Side-chain changes in a nanobody against a Dehalococcoidia response regulatory domain

The target is a response regulatory domain-containing protein from a Dehalococcoidia bacterium.

Target sequence: MQEQRRVLVVGRDTDDMDTVTSTLEGSGYSVTGTLHDDIAIDLAASSEFDAILMADMTQKERTELRGEVLRKQPKIKVVQAEGPESVLTLLKQALR

Starting nanobody (VHH), numbered sequentially like the target: EVQLVESGGGLVQAGGSLRLSCVASGIIRSFGLQAWYRQPPGNERDWVATIQRTSTSYADSVKGRFTVSRDNAKNTLYLQMNSLEPEDTATYYCWDDERNIWGQGTLVTVSS

Folding the sequences together gives this model.
Amino acid sequence: MQEQRRVLVVGRDTDDMDTVTSTLEGSGYSVTGTLHDDIAIDLAASSEFDAILMADMTQKERTELRGEVLRKQPKIKVVQAEGPESVLTLLKQALR
Amino acid sequence: EVQLVESGGGLVQAGGSLRLSCVASGIIRSFGLQAWYRQPPGNERDWVATIQRTSTSYADSVKGRFTVSRDNAKNTLYLQMNSLEPEDTATYYCWDDERNIWGQGTLVTVSS
């Protein structure tokens, strides 16, 4: 089991962001959440994050952001969630 | 409507320290991400640091020298800058993620 993992969350909806952030923090993750792709790209480039979790995004938005993020940080785990309820399960799978 | 106002910029000698403040005129969510950016003269805006609750992140160029913090009671974001170098010369901006708003900036000049 690794020491506290750092997760970057990118979303579009403030209420969903609150829920996701609280859920992940409650499970021991260090969470940074943003509603904006520009910030997400900057943060991902810092190499401080184990995973980026994309929520509330269209497929086009996810594809574009994933491309930018992986160009800056090829080793970051990319997780897509359909909603707040699945985020923890998907994140645990990705970071296993 | 929330407005952000930075202060604390000025002229400082290399190796010195400076603390910037960013006061918000309205309610900022406790889970809301806030950030510092800087724009060196004639260059693009660069990310410096973020804070969300107690989680902080820093650009590699400032890691170990700069510390971001927040006083929720005063609705104020801080950037403590130590071991300043001439390359830190820039206009520093605070930014609020939820509202996508910027402050007007405060100029920091680091002389050799």

All structures and binding effects described here are predicted by computation, and none is measured in a laboratory.

The first variant is D97M, and it scores far below the starting design. The binder's Asp97, in CDR3, packs against target Thr34 and hydrogen bonds with Thr34, the Leu35 backbone and His36. With methionine, the model finds no reliable way to place the nanobody. The likely reason is that a longer, nonpolar side chain cannot replace the carboxylate's hydrogen bonds.

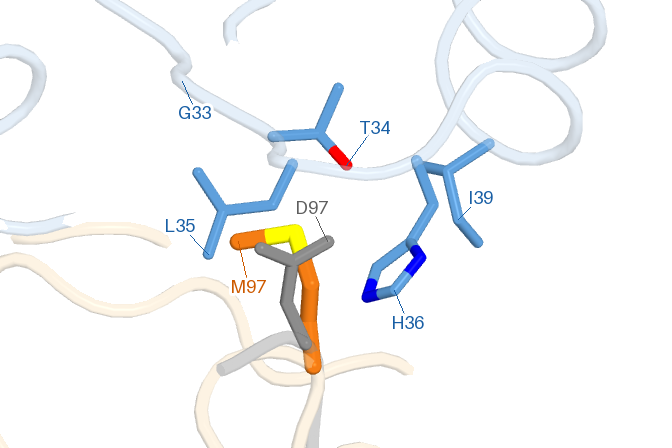
D97M laid onto the earlier design's pose near target Thr34, Leu35 and His36, with the old side chain gray, the new one orange and target residues blue. Each close-up shows one of several predicted models, with close polar atoms joined by dashes; the description keeps to bonds found in a majority of the models.

With Q52N/E98Q, predicted affinity falls steeply. In the starting binder, Gln52 of CDR2 lies against target Thr32 and Gly33 and hydrogen bonds to the Gly33 backbone, while Glu98 of CDR3 rests on target Thr14. One change shortens an amide side chain and the other removes a charge. The resulting binding mode is uncertain, and this pair alone cannot show which change is responsible.

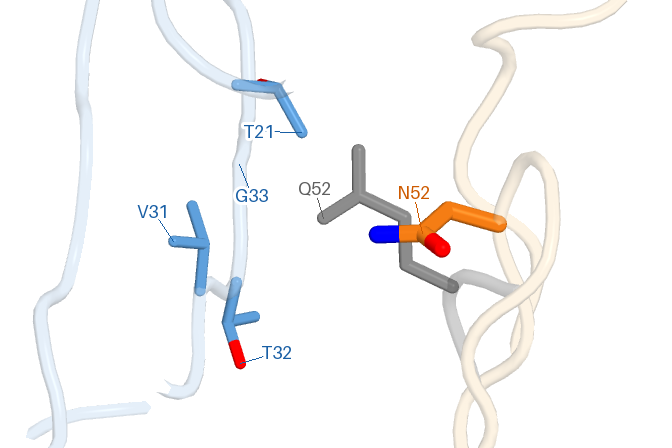
Q52N beside target Thr21, Val31, Thr32 and Gly33.

E98V makes the modelled interaction stronger and becomes the running best. Where Glu98 packed against target Thr14, valine only grazes Thr14 and Leu35. Elsewhere, binder Arg53 gains hydrogen bonds to target Thr21 and the Asp18 backbone, and binder Arg29 leaves Thr14. Valine's own contacts do not explain the gain, but removing a negative charge near the target's acidic Asp15 and Asp18 may help.

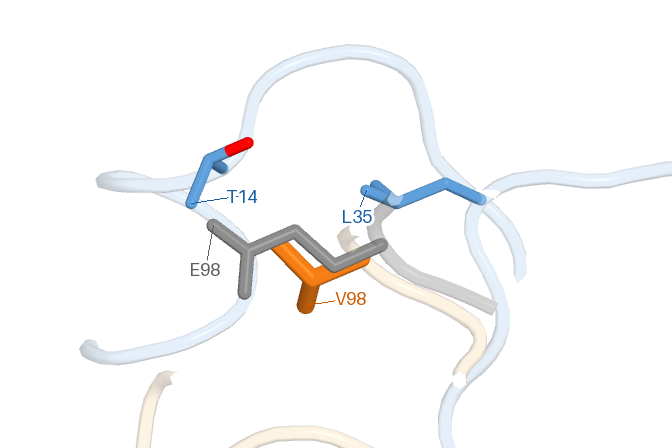
E98V with target Thr14 and Leu35.

On that background, D97A makes the modelled interface deteriorate badly. Alanine cannot reproduce the side-chain hydrogen bonds of binder Asp97 to target Thr34 and the Leu35 backbone, and no dependable pose emerges. Since a small nonpolar residue fares as poorly as a long one, the missing polar group is a better explanation than crowding.

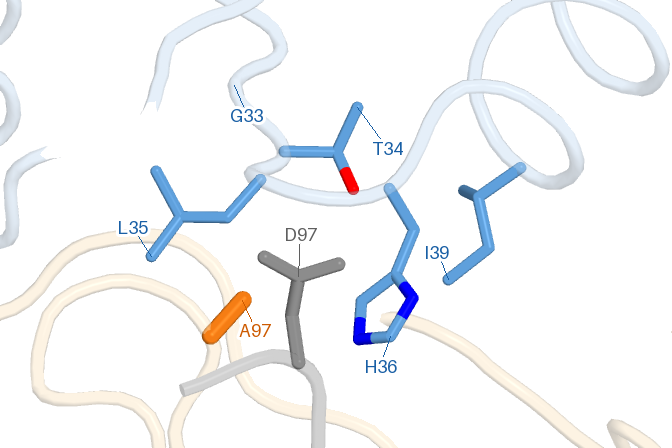
D97A next to target Gly33, Thr34, Leu35, His36 and Ile39.

W95S scores far below the running best. The binder's Trp95, in CDR3, lays its broad ring against target His36 and Ile39. Serine offers little surface to cover them, and the model cannot settle on a docking arrangement. This suggests that the ring's packing helps hold the complex together.

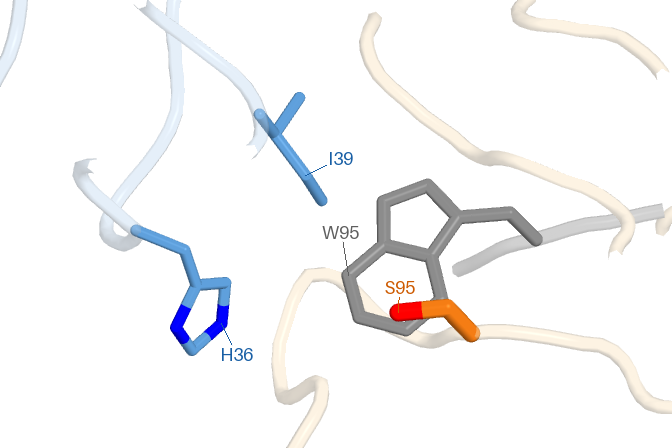
W95S facing target His36 and Ile39.

Next is Q52N on its own, and the modelled interaction gets much weaker. In the running best, binder Gln52 packs against target Gly33 and hydrogen bonds to its backbone. Asparagine has the same amide on a chain one carbon shorter, yet it gives no trustworthy pose, so reach probably matters. This change could account for the earlier Q52N/E98Q result by itself, leaving the effect of E98Q unknown.

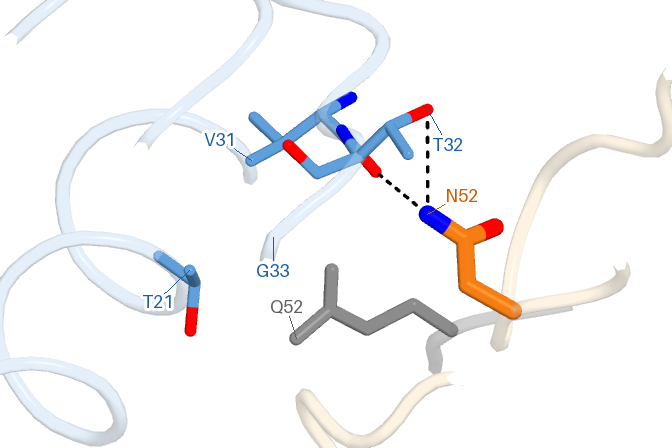
Q52N near target Thr21, Val31, Thr32 and Gly33.

With F31K/S55N, predicted affinity rises, and both changes join E98V in the running best. In the binder's CDR1, Phe31 packed against target Thr14, Met17 and Asp18, whereas lysine finds no lasting partner. In CDR2, Asn55 keeps the hydrogen bond that Ser55 made to the target Val31 backbone and trades the one to Glu25 for one to Ser30.

Salt bridges also form from binder Arg29 to target Asp18 and from binder Lys63 to target Glu48, while binder Arg53 lets go of Asp18 and binder Trp47 leaves target Ser47. Extra positive charge may suit this acidic surface, and the amide may fit the target strand better, but neither change can take the credit alone.

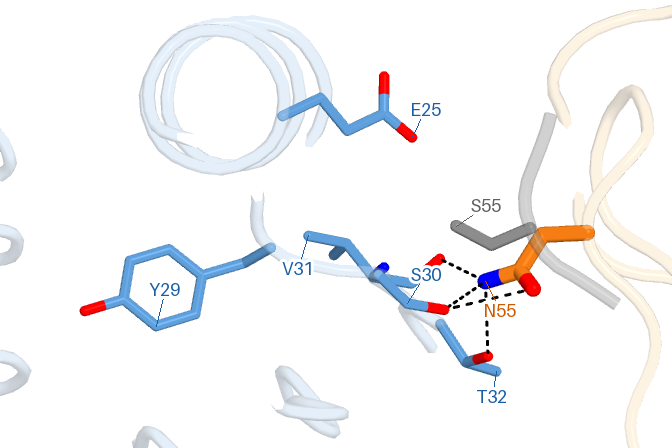
S55N with target Glu25, Ser30, Val31 and Thr32.

Y58I scores about level with the running best and is not kept. The binder's Tyr58, in CDR2, only brushes target Glu48, and isoleucine does likewise. In this design the ring and hydroxyl seem to add little.

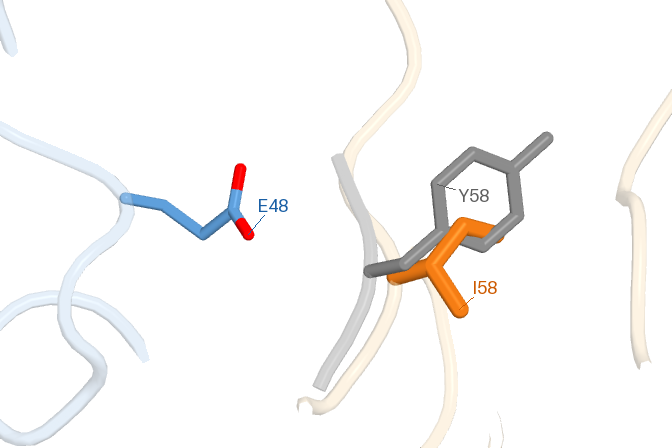
Y58I beside target Glu48.

Y58W leaves predicted affinity essentially unchanged, so the binder keeps Tyr58. Tryptophan has the same glancing contact with target Glu48. A larger ring apparently has nothing more to pack against at this edge of the interface.

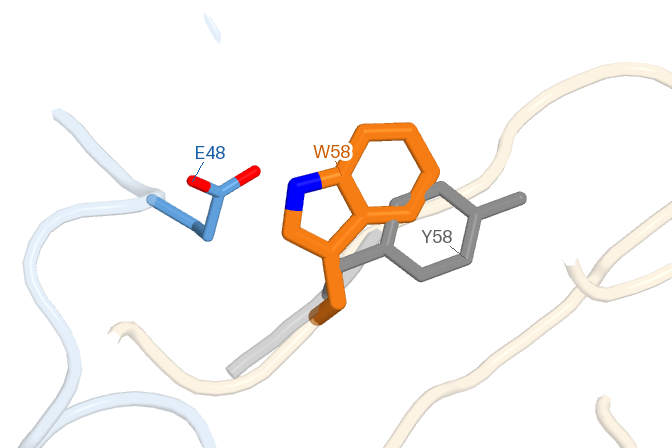
Y58W beside target Glu48.

The modelled interface deteriorates with R29D/Y58T. The binder's Arg29, in CDR1, formed a salt bridge with target Asp18, but aspartate only skims Thr14. Thr58 loses the light contact with target Glu48, and binder Lys63 loses its salt bridge to that residue. Some contacts appear, including binder Lys31 with target Asp18 and binder Arg53 with target Thr21. Reversing a charge beside an acidic patch is the likelier cause, given how tolerant position 58 has been, though the two changes are not separated.

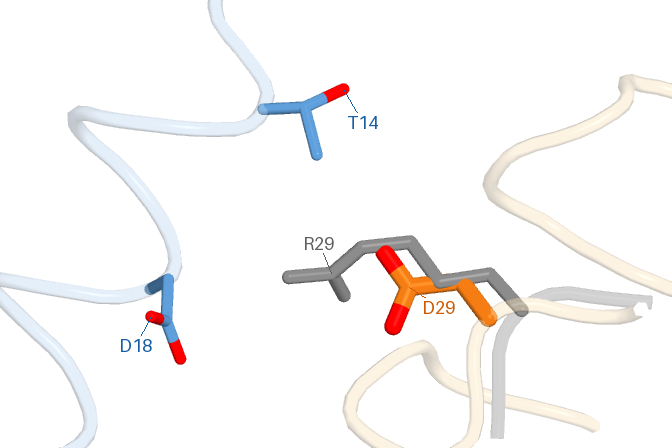
R29D near target Thr14 and Asp18.

Q52S brings a large fall in predicted affinity. The binder loses the packing and backbone hydrogen bond of Gln52 at target Gly33, and serine makes only faint contact with target Glu25 and Val31. Binder Arg53 and Thr54 find hydrogen bonds to target Ser22 and Glu25, respectively, but the salt bridges from binder Arg29 and Lys63 disappear. As with asparagine, a shorter polar side chain seems unable to do glutamine's job.

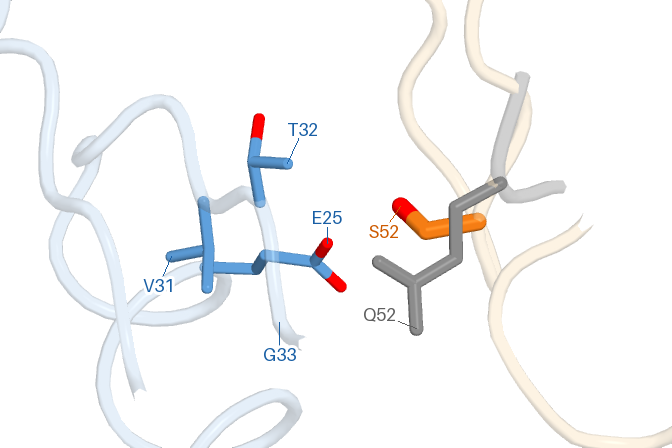
Q52S among target Glu25, Val31, Thr32 and Gly33.

N55H scores much the same as the running best, which keeps Asn55. Histidine preserves the binder's hydrogen bond to target Ser30 but drops the one to the Val31 backbone. That backbone bond therefore looks dispensable, at least when histidine fills the position.

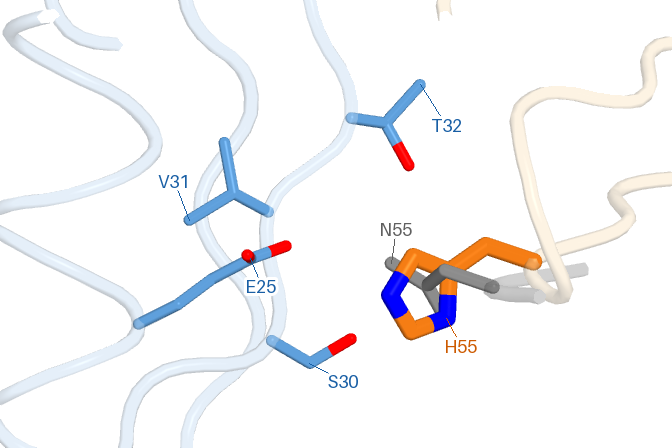
N55H with target Glu25, Ser30, Val31 and Thr32.

With S57H the modelled interface improves, and the change is carried into the running best. The binder's Ser57, in CDR2, was only loosely in touch with target Thr32, Glu48 and Phe49. Histidine packs against Thr32, Leu43, Ser47 and Phe49, so its ring plausibly fills a partly hydrophobic space between strand and helix that serine left open. Binder Trp47 also gains packing on target Ile39, and binder Arg29 reaches target Thr14 and Asp15. The variant comes out ahead despite losing the hydrogen bond from binder Tyr37 to target Asp42 and the salt bridge from binder Lys63 to target Glu48.

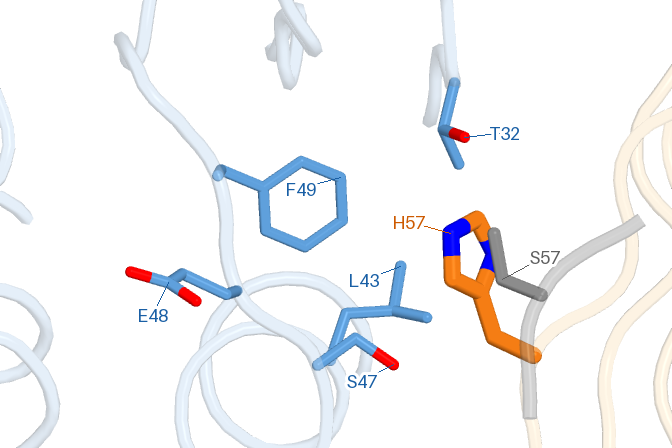
S57H among target Thr32, Leu43, Ser47, Glu48 and Phe49.

R53N makes no appreciable difference to the modelled interaction and is not adopted. The binder's Arg53, in CDR2, packs against target Glu25 and forms a salt bridge with it, while asparagine hardly reaches it. An exposed salt bridge often contributes little because water solvates both charges well, which may be the case here.

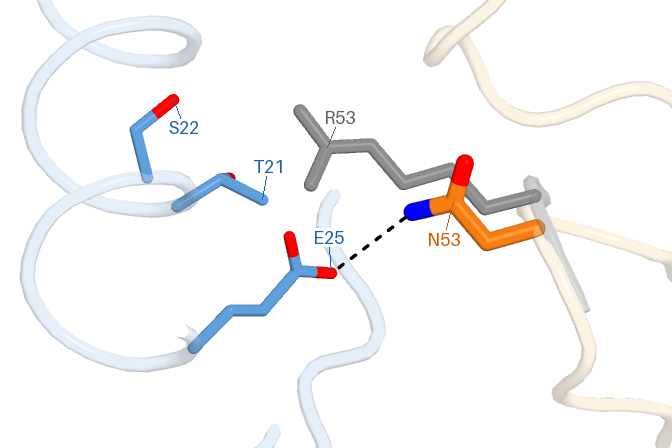
R53N near target Thr21, Ser22 and Glu25.

Y58I, now in the design carrying His57, scores below the running best. Binder Tyr58 lightly touches target Ser46 and Ser47, and isoleucine keeps only a slight contact with Ser46. At target Ile39, packing passes from binder Trp47 and Thr50 to binder Leu33 and Tyr37, and Tyr37 regains its hydrogen bond to target Asp42. The direct contacts explain little, so the cost may come from this rearrangement. A change that is neutral in one design need not stay neutral once its neighbor changes.

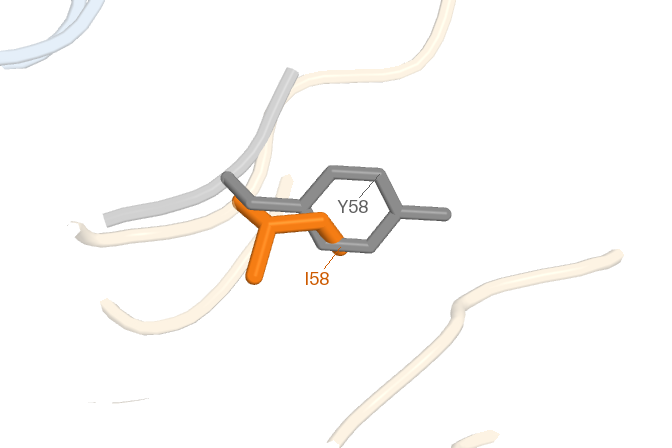
Y58I, with no target residue close enough to be drawn.

Predicted affinity holds steady with R29Y, and the running best retains arginine. Binder Arg29 packs against target Thr14 and forms salt bridges with Asp15 and Asp18. Tyrosine replaces these with a hydrogen bond to Asp18, and binder Arg53 stops packing against target Glu25. A positive charge thus appears optional at position 29 if the side chain can still donate a hydrogen bond to the acidic patch.

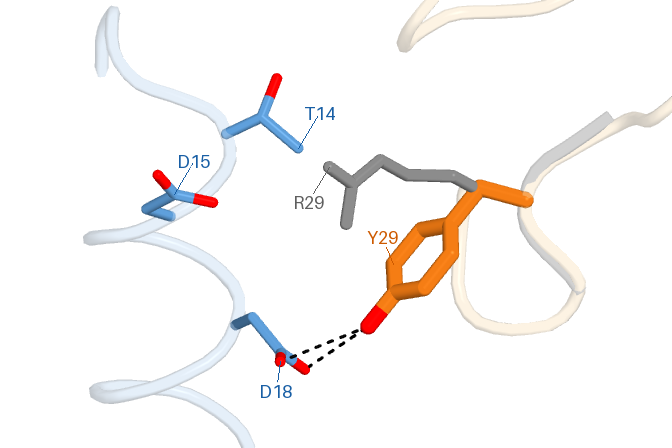
R29Y facing target Thr14, Asp15 and Asp18.

With R29M/L33I, the modelled interaction gets far weaker. Methionine loses all of binder Arg29's hold on target Thr14, Asp15 and Asp18. Also in CDR1, Leu33 sat lightly against target Thr32, Gly33, Thr34 and Ile39, whereas isoleucine packs against Gly33. The nanobody shifts on the target: binder Trp47 and Thr50 leave Ile39, Trp47 trades Asp42 for Ser47, and binder Gln52 picks up Thr21. Either the lost polar partner or isoleucine's branching close to the backbone could be responsible.

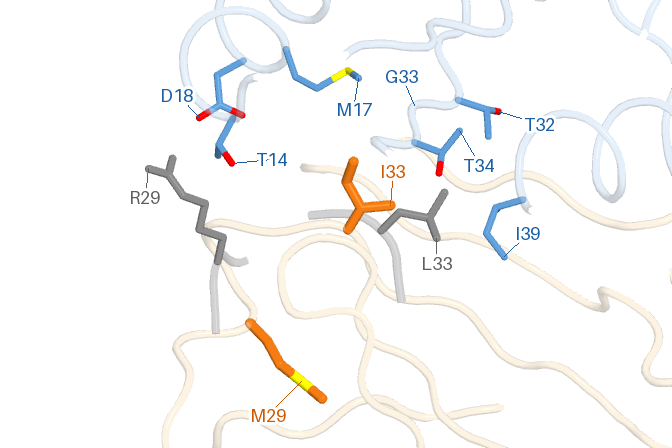
R29M and L33I with target Thr14, Asp15's neighbors Met17 and Asp18, and Thr32, Gly33, Thr34 and Ile39.

H57N scores far below the running best. Binder Asn57 hydrogen bonds to target Arg6 and Thr32 but gives up histidine's packing against Thr32, Leu43, Ser47 and Phe49. Binder Lys31 gains contact with target Asp18, while binder Trp47 and Thr50 come away from target Ile39 and Trp47 also leaves Asp42. Together with the serine comparison, this suggests that the site rewards a ring's packing more than a small polar group's hydrogen bonds.

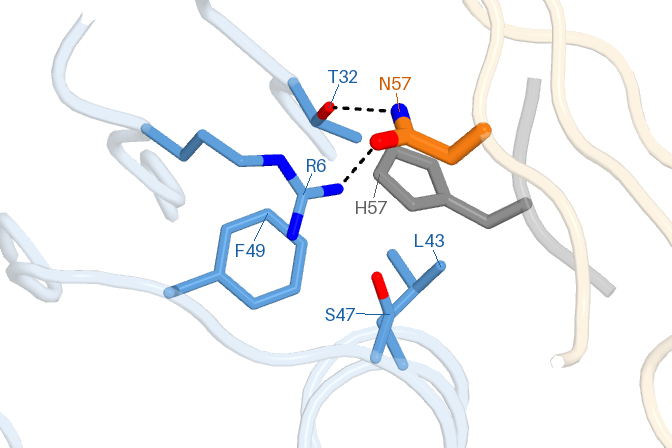
H57N with target Arg6, Thr32, Leu43, Ser47 and Phe49.

The best design overall carries F31K/S55N/S57H/E98V. It scores far above the starting nanobody, and its interface is predicted with confidence.

Final sequence: EVQLVESGGGLVQAGGSLRLSCVASGIIRSKGLQAWYRQPPGNERDWVATIQRTNTHYADSVKGRFTVSRDNAKNTLYLQMNSLEPEDTATYYCWDDVRNIWGQGTLVTVSS

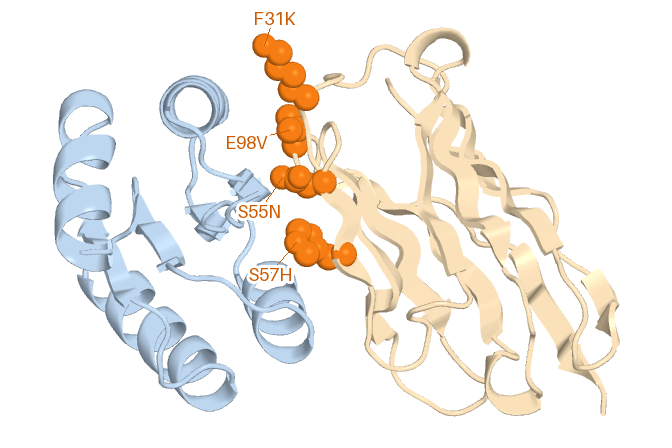
The whole final complex, with the target pale blue, the binder pale orange and the side chains that differ from the start shown as orange spheres.

For this target, the predictions favor a binder that holds the stretch from Gly33 to His36 with precisely placed polar groups. That means glutamine at binder position 52, long enough to reach the Gly33 backbone, and aspartate at 97 for Thr34, Leu35 and His36. They also favor rings around this core: binder Trp95 against target His36 and Ile39, and binder His57 against target Thr32, Leu43, Ser47 and Phe49. Binder Trp47 covers the target helix from Ile39 to Ser46, though its role is inferred only from contacts.

The edges allow more freedom. Binder position 29 accepts arginine or tyrosine facing target Asp18, position 55 accepts asparagine or histidine beside target Ser30, and the salt bridge from position 53 is optional. Valine is preferred to glutamate at 98, and Lys31 is supported only together with Asn55. The predictions argue against shortening Gln52, making position 97 nonpolar, replacing the rings at 95 or 57 with small polar residues, and putting isoleucine at 58 beside His57. Less certainly, they also discourage acidic side chains near the target's Asp15 and Asp18.